Scientist: The target is a peptidase C39-like domain-containing protein from Bdellovibrio.

Target sequence: MKNIGLLLTAVLFWGSVSLAQALPEEGALRHLMLDQKDELFYDRGVIPANQSSSLCGPTSAANWLQLQAQTFSKEELVDLIKETGEALRPHYIEINRGLLETDLVRFLKILDTKLNIKRDFVIKGRTNFNIEEVWSDKIQILMLNYTEIRPQNPPGRGGRFPPRRDIPFPDDMLNDRPPVRGNHFVLKVFADKEKGLIGVIDPESPTRYTWLQAGSENFVRPAGREDFKEFAFGIPLRWTVLSLIEEK

Starting minibinder: SILDAMRKDIPDMLKEVDHRLAAIRAGGKPEPLEISSLITRVEMVGDAVAMFKYELKVDAYRRR

Computed backbone of the complex, before any changes:
């Protein structure tokens, strides 16, 4: 085996009958894959500024389409997301508040219909999700869940809040901050069960493949790289695969 | 302001929960995933309210 980019291309080519083209080489991802923070979303009125975190689902769906087609400009992908988001409003779904799995399947179906593509999707998982579902050769959208890891009451009480120089910050007010949690969609394009490796296109950093190491209890982490976004101030996050969407 | 943005967003999030509940009831017997998705949306409202409460405390403290 030479490099991961070549391996991904070979595996995806043989692992999907519905895939129209081979997986792009890593050098092409910057041109082909849409970043959920792309200024085009703001410039074209898709969402207000500062809400790009809500676009991980729609962006992953558009990148899935582009992975197979490789014929769209970024402007065309953004316009498709905008039109599809507008078509969701009669169903009381707003892309600027983030999508869940069922919302994203509806998004995918509408997107496909606009392009005269016929696909059926299945959602696997939620509270009963088994990590074994990711070892498929299929392209999948993974819904990752993140939760803040808060220090237990340690002997030294390390990790205290930033100091207030002239006014002490009350401990009960610092402890009142709700723990951070949320969901993030990524596009899985490769899996190697023997190595426990999952190759994804993360819409937050789509210019390269991101590698996840699978652990116990659906846990995932960056494989030898700090590819996942951390909250400001270095808040540690636990990431799990909560569910996935794949073609039937 | 952060407080004003949160105050505006929370009612809209509750409205979305209400619409999803109504859609589930109109569809008859709900599927387990529909219920878990609704629960997640309710949890998101709860998280927003908890954060709003926290930001009120921070604002009050900073005004002293």
């Amino acid at each position: 085996m030479k490099n991961i980019g070549l391996l991904l291309t070979a595996v995806l080519f043989w692992g999907s009958v519905s895939l129209a083209q081979a997986l792009p080489e890593e050098g092409a991802l910057r041109h082909l894959m849409l970043d959920q923070k792309d200024e085009l979303f703001y410039d074209r009125g898709v969402i207000p500024a500062n809400q790009s975190s809500s676009l991980c689902g729609p962006t992953s769906a558009a990148n899935w389409l582009q992975l197979q087609a490789q014929t769209f400009s970024k402007e065309e992908l953004v316009d498709l997301i905008k039109e599809t988001g507008e078509a969701l409003r009669p169903h009381y779904i707003e892309i600027n508040r983030g999508l869940l799995e069922t919302d994203l399947v509806r998004f995918l179906k509408i997107l496909d219909t606009k392009l005269n593509i016929k696909r059926d999707f299945v959602i696997k998982g939620r509270t009963n999700f088994n990590i074994e579902e990711v070892w498929s050769d299929k392209i999948q959208i993974l819904m990752l869940n993140y939760t803040e890891i808060r220090p237990q009451n340690p002997p030294g009480r390390g990790g205290r809040f930033p100091p207030r120089r002239d006014i002490p910050f009350p401990d009960d007010m610092l402890n009142d901050r709700p723990p951070v949690r949320g969901n993030h969609f990524v596009l899985k394009v490769f899996a190697d069960k023997e190595k426990g490796l999952i190759g994804v296109i993360d819409p937050e950093s789509p210019t390269r493949y991101t590698w996840l190491q699978a652990g116990s209890e659906n846990f995932v982490r960056p494989a030898g790289r700090e590819d996942f976004k951390e909250f400001a101030f270095g808040i540690p996050l636990r990431w799990t695969v909560l569910s996935l969407i794949e073609e039937k | 302001s952060i407080l004003d943005a949160m105050r505006k967003d929370i009612p809209d999030m509750l409205k979305e929960v209400d619409h999803r509940l109504a859609a589930i009831r109109a569809g008859g017997k709900p599927e387990p995933l529909e219920i878990s998705s609704l629960i997640t949306r309710v949890e998101m409202v709860g998280d927003a309210v908890a954060m709003f409460k926290y930001e009120l405390k921070v604002d009050a403290y900073r005004r002293r």

Every structure and verdict on binding here is predicted rather than measured.

What happens with Met51 to Trp, in the binder's second helix?

Colleague: Met51 rests against the target's Pro178. With Trp, the model finds binding more likely, and this variant becomes the current lead. Trp51 covers both Arg177 and Pro178, so its broad ring probably suits this target loop better. Elsewhere, binder Ser36 gains a backbone hydrogen bond to target Arg126, while binder Tyr61 loses its bond to the backbone of target Pro168.

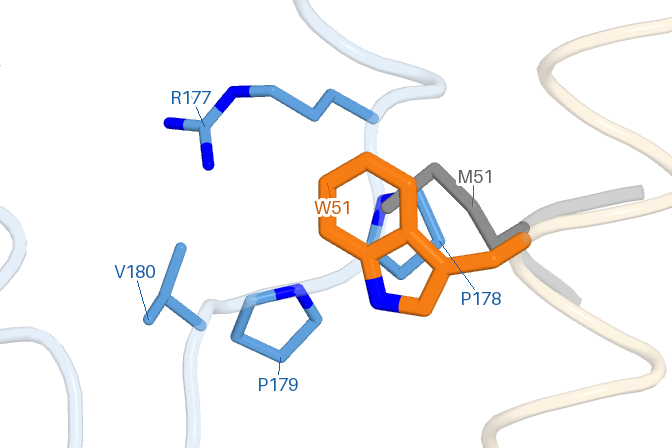
Met51 to Trp beside Arg177 and Pro178, with the old side chain gray, the new one orange and target residues blue. Each close-up shows one of several predicted models, with close polar atoms joined by dashes; the text follows the consensus of the predictions, so the two can differ.

Scientist: And its neighbor, Ala50 to Tyr?

Colleague: Ala50 also touches target Pro178. This variant is less likely to bind, by the model, and is dropped. Tyr meets the same proline, so the contacts don't explain the loss; the ring may be too bulky here.

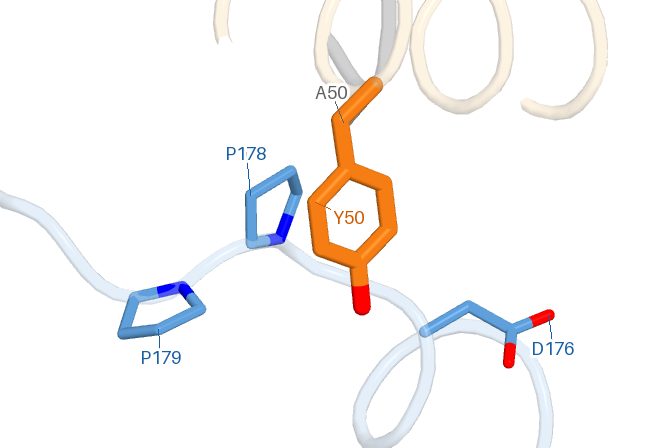
Ala50 to Tyr near target Asp176, Pro178 and Pro179.

Scientist: What about Ser37 to Asn, earlier in that helix?

Colleague: Ser37 only grazes the target's Leu100, Glu101, Thr102 and Arg126. Predicted binding becomes more likely, making this the current lead. Asn sits against Leu100 and hydrogen-bonds to Glu101 and Thr102, though binder Ser36 loses its bond to Arg126. A somewhat larger side chain seems to fill space that serine leaves open.

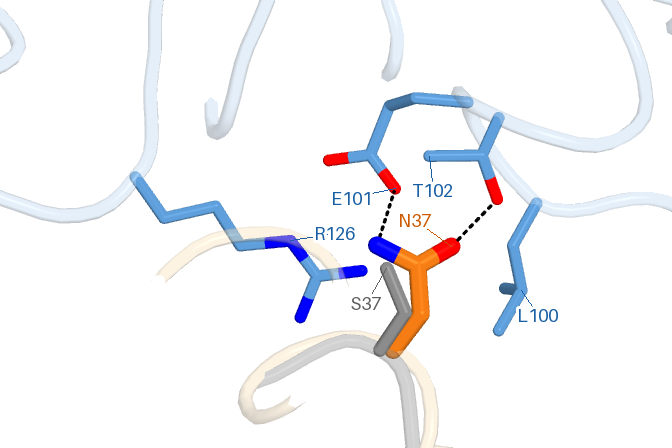
Ser37 to Asn among target Leu100, Glu101, Thr102 and Arg126.

Scientist: How does Tyr54 to Glu fare?

Colleague: Tyr54, on the second helix, lies across target Asp176, Arg177 and Pro178. The model rates the variant less likely to bind, so Tyr stays. Glu loses contact with Asp176, and binder Trp51 slips off Arg177. Giving up a ring and putting negative charge near Asp176 could both contribute.

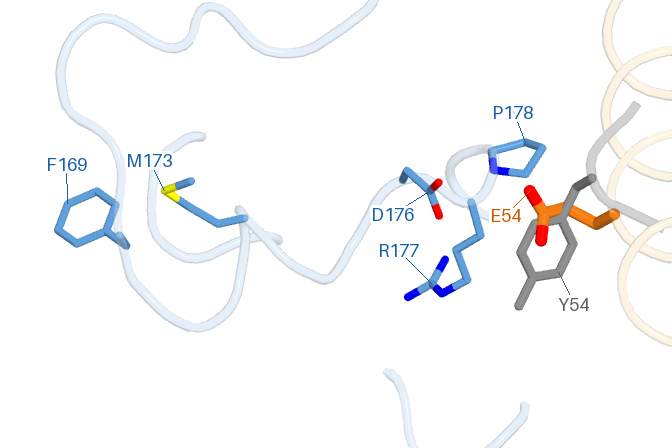
Tyr54 to Glu beside target Asp176, Arg177 and Pro178.

Scientist: And Glu43 to Met, midway along that helix?

Colleague: Glu43 hardly reaches target Arg181. The predicted chance of binding is about the same, and the current lead stands. Met makes equally little contact, suggesting a peripheral position.

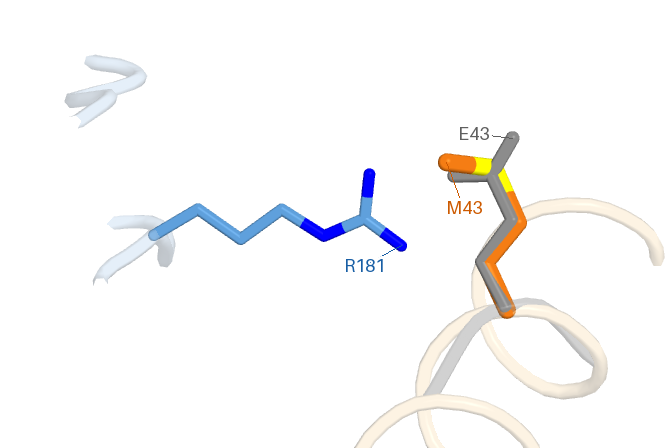
Glu43 to Met near target Arg181.

Scientist: What does Asn37 to Lys do?

Colleague: Asn37 touches target Leu100 and hydrogen-bonds to Glu101 and Thr102. With Lys, the design is far less likely to bind, by the model, so Asn remains. Lys keeps Leu100 and Thr102 but loses the Glu101 bond. Binder Leu33 leaves target Ile123, although binder His19 gains a hydrogen bond to the backbone of target His91. The long, charged chain probably fits poorly and disturbs nearby packing.

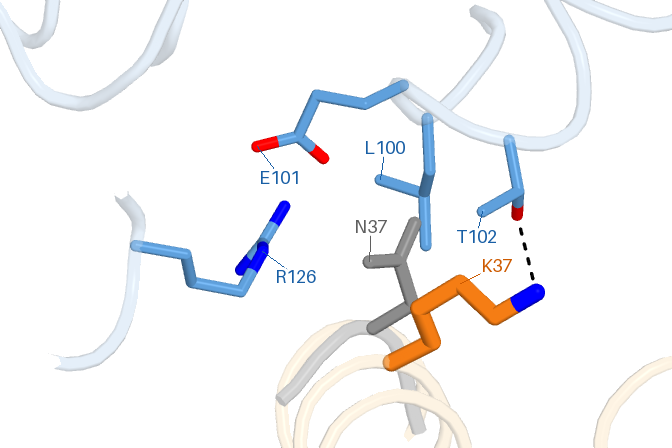
Asn37 to Lys among target Leu100, Glu101 and Thr102.

Scientist: How about Ala50 to Leu?

Colleague: Ala50 sits on target Pro178. The model sees binding as about equally likely, and Ala stays. Leu touches that same proline, so the extra bulk apparently fits without adding anything useful.

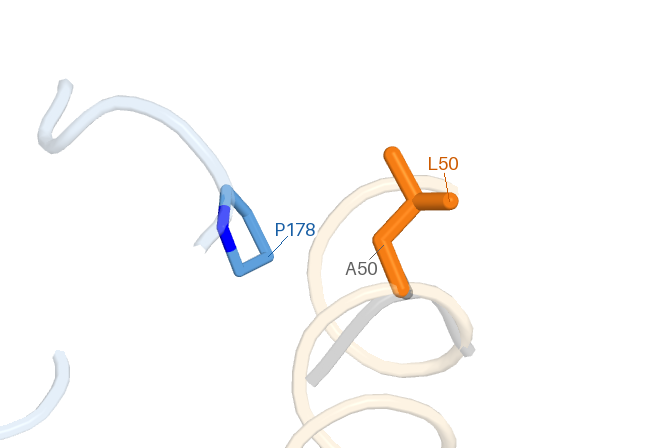
Ala50 to Leu beside target Pro178.

Scientist: In the binder's first helix, what about Asp12 to Pro?

Colleague: Asp12 lies against target Arg97 in a salt bridge. The computed likelihood of binding hardly moves, and the edit isn't kept. Pro merely brushes Arg97, which suggests the bridge is dispensable, as exposed ion pairs often are.

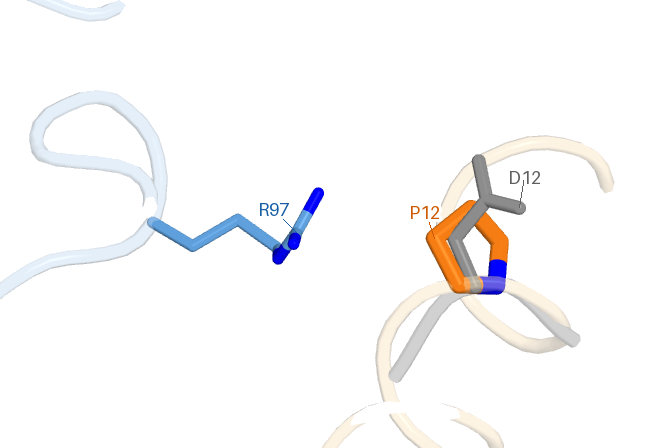
Asp12 to Pro near target Arg97.

Scientist: And Asn37 to Leu?

Colleague: That replaces the side chain touching target Leu100 and bonded to Glu101 and Thr102. The variant is about as likely to bind as the current lead in the prediction, so Asn stays. Leu nestles against Leu100, Thr102 and Arg126 without those hydrogen bonds. Binder Leu33 shifts from Thr102 to Arg126, binder Ser36 bonds to Arg126, and binder Glu16 replaces Asp12 as the partner of target Arg97. Packing by a similarly sized residue may make up for the lost bonds.

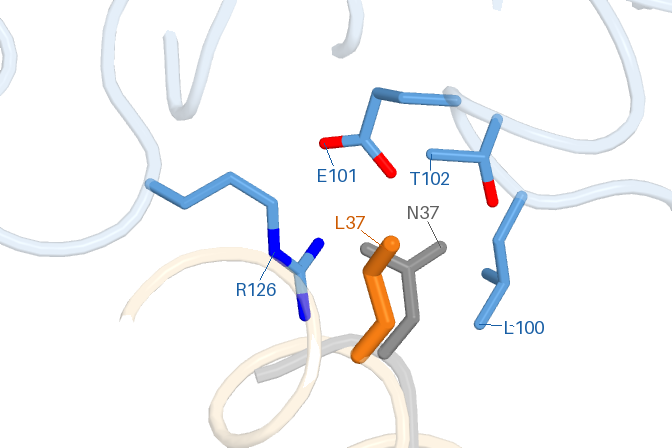
Asn37 to Leu among target Leu100, Thr102 and Arg126.

Scientist: What comes of Tyr54 to Trp?

Colleague: Tyr54 spans target Asp176 through Pro178. Modelled binding is neither more nor less likely, and Tyr is retained. Trp keeps those contacts and also reaches target Phe169, Met173 and Leu174. Either aromatic ring seems sufficient, with no clear reward for wider coverage.

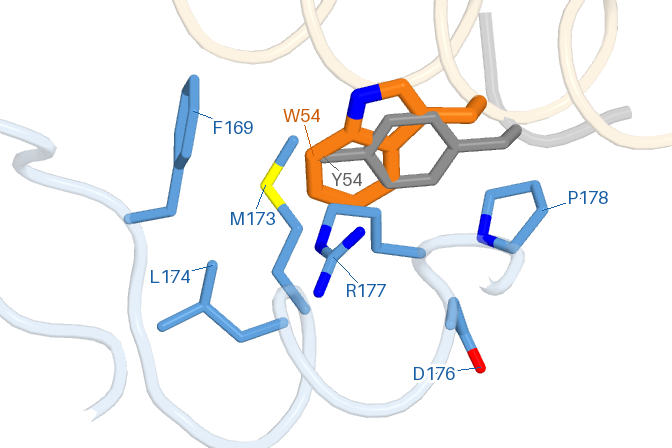
Tyr54 to Trp with target Phe169, Met173, Leu174 and Asp176 through Pro178.

Scientist: And His19 to Leu, on the first helix?

Colleague: His19 leans on target Tyr92. The model gives much the same chance of binding, leaving the current lead in place. Leu also meets Tyr92, and binder Asn37 gains a hydrogen bond to the backbone of target Glu101. The Tyr92 contact apparently doesn't require histidine's polar ring.

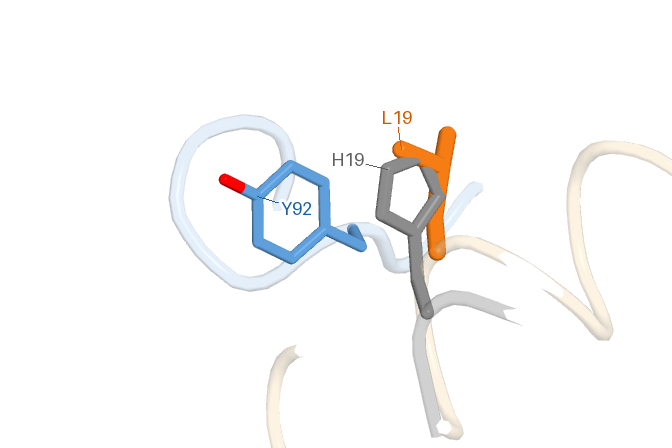
His19 to Leu beside target Tyr92.

Scientist: How does Asn37 to Tyr compare?

Colleague: Asn37 has its contact with target Leu100 and its bonds to Glu101 and Thr102. Binding becomes far less likely, by the model, and the edit is discarded. Tyr touches all of these plus Arg126, but the hydrogen bonds vanish, and binder Leu33 moves off target Thr102 and Ile123 onto Arg126. Since Leu37 manages without those bonds, crowding is the likelier cause. Lys37 also costs the Ile123 contact.

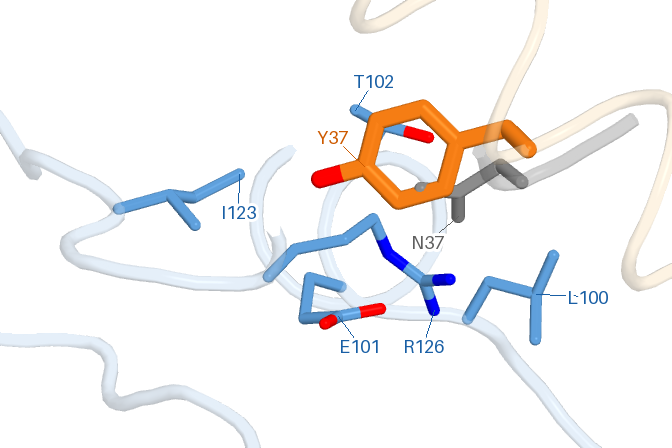
Asn37 to Tyr among target Leu100, Glu101, Thr102, Ile123 and Arg126.

Scientist: Near the end of the second helix, what about Tyr61 to Leu?

Colleague: Tyr61 covers target Phe169, Pro170 and Met173. The predicted odds of binding hold steady, and Tyr stays. Leu gives up Pro170 but keeps the others, which is presumably enough on this hydrophobic patch.

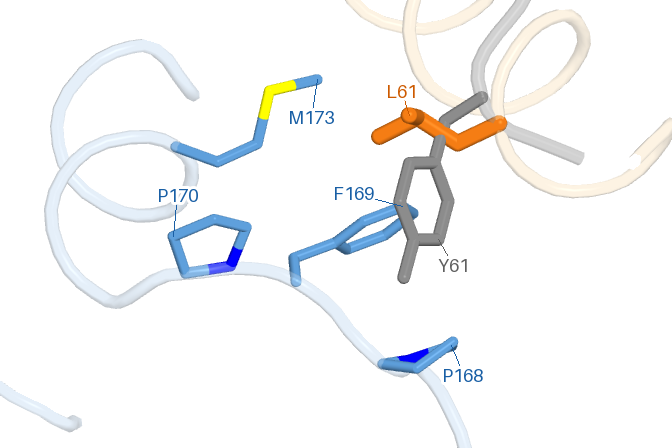
Tyr61 to Leu beside target Phe169, Pro170 and Met173.

Scientist: And Tyr61 to Val?

Colleague: Starting again from Tyr on that patch, the model finds the variant about as likely to bind, so the current lead is unchanged. Val reaches only target Phe169, implying that little depends on covering the whole patch.

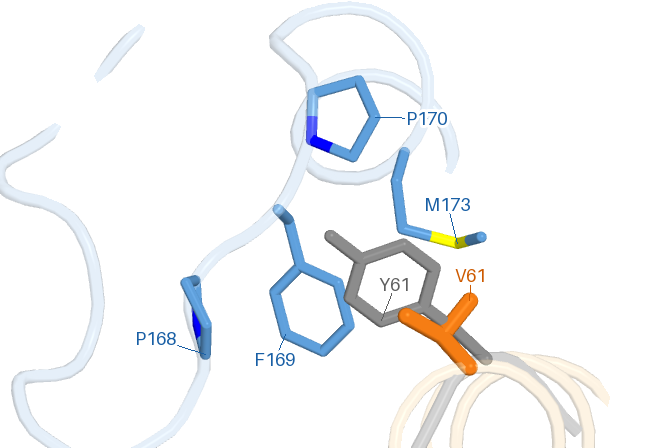
Tyr61 to Val beside target Phe169, Pro170 and Met173.

Scientist: What does Thr40 to Asp do?

Colleague: Thr40, in the second helix, touches target Leu100 and hydrogen-bonds to Arg126. There is no real change in the computed chance of binding, and Thr remains. Asp keeps Leu100 and forms a salt bridge with Arg126, but also sits near the target's negative Glu101, so attraction and repulsion may cancel. Binder Leu33 and Asn37 add packing against Arg126 and Thr102, respectively.

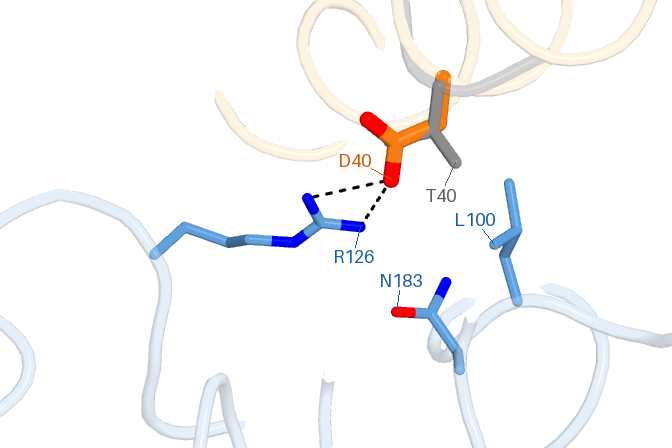
Thr40 to Asp near target Leu100 and Arg126.

Scientist: How about Asp12 to Ala?

Colleague: Asp12 pairs with target Arg97. By the model, binding is about as likely as before, and the edit is set aside. Ala scarcely meets Arg97, while binder Asn37 settles against target Thr102. As with Pro, the salt bridge appears expendable.

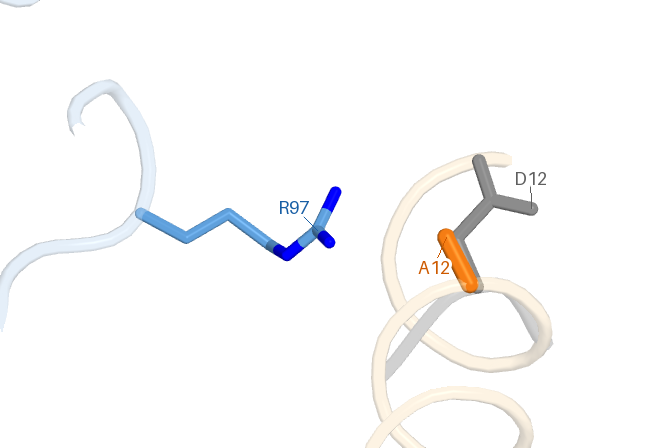
Asp12 to Ala near target Arg97.

Scientist: And Leu33 to Ile, early in the second helix?

Colleague: Leu33 rests on target Thr102 and Ile123. This variant is more likely to bind, by the model, and becomes the current lead. Ile keeps both contacts and adds target Glu101, while binder Asn37 gains packing against Thr102. Branching closer to the backbone may match this surface better.

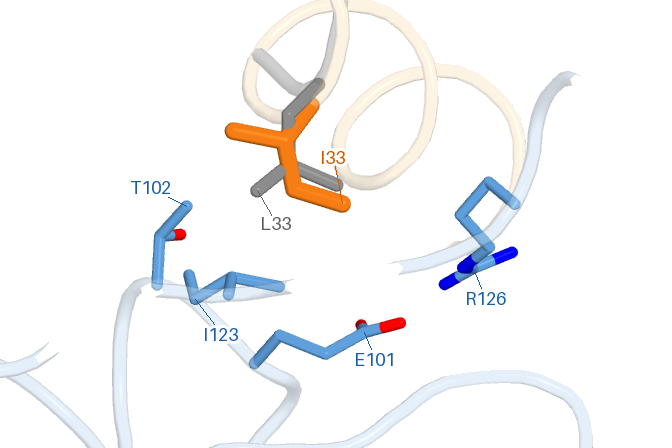
Leu33 to Ile among target Glu101, Thr102 and Ile123.

Scientist: What about Arg62 to Ser, at that helix's other end?

Colleague: Arg62 only skims target Ile167 and Phe169. The predicted likelihood of binding is essentially unchanged, so Arg stays. Ser just brushes Phe169, and the position probably contributes little.

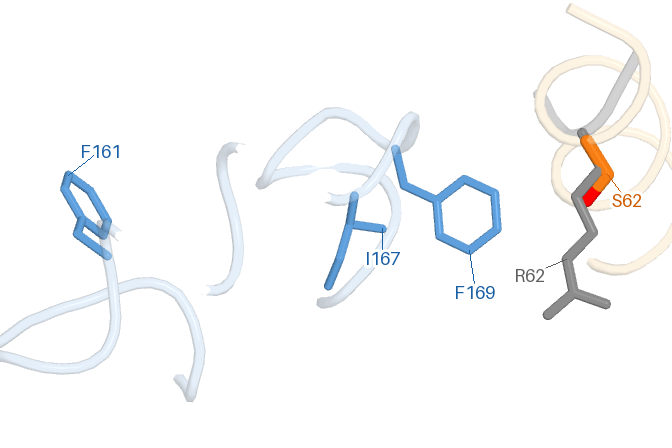
Arg62 to Ser near target Ile167 and Phe169.

Scientist: Which design comes out best overall?

Colleague: The one combining Met51 to Trp, Ser37 to Asn and Leu33 to Ile. The model rates it far more likely to bind than the start and is confident in its interface.

Its sequence is: SILDAMRKDIPDMLKEVDHRLAAIRAGGKPEPIEISNLITRVEMVGDAVAWFKYELKVDAYRRR

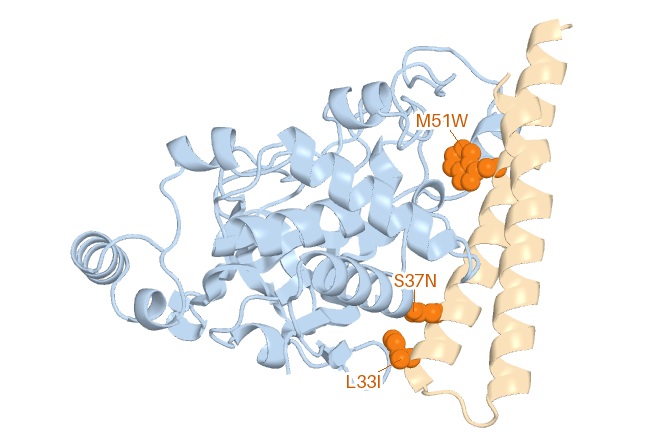
The final complex, with the target pale blue, the binder pale orange and the side chains changed from the start as orange spheres.

Scientist: So what does this target want from a binder?

Colleague: The predictions favor a helix spanning two target patches. Around the target's Leu100 to Thr102, Ile123 and Arg126, they prefer Ile at binder position 33 and a medium-sized residue at 37, either hydrogen-bonding Asn or nonpolar Leu. On the target loop from Asp176 to Pro178, they favor aromatic rings: Trp at binder position 51, and Tyr or Trp at 54.

Salt bridges also link binder Arg20 and Arg41 to target Asp103, binder Asp47 to target Arg181, and binder Lys57 to target Asp176, though no variant tests them. Binder positions 12, 19, 40, 43, 61 and 62 tolerate the replacements tried. The predictions argue against Tyr at 50, Glu at 54 and, most strongly, a long or bulky side chain such as Lys or Tyr at 37.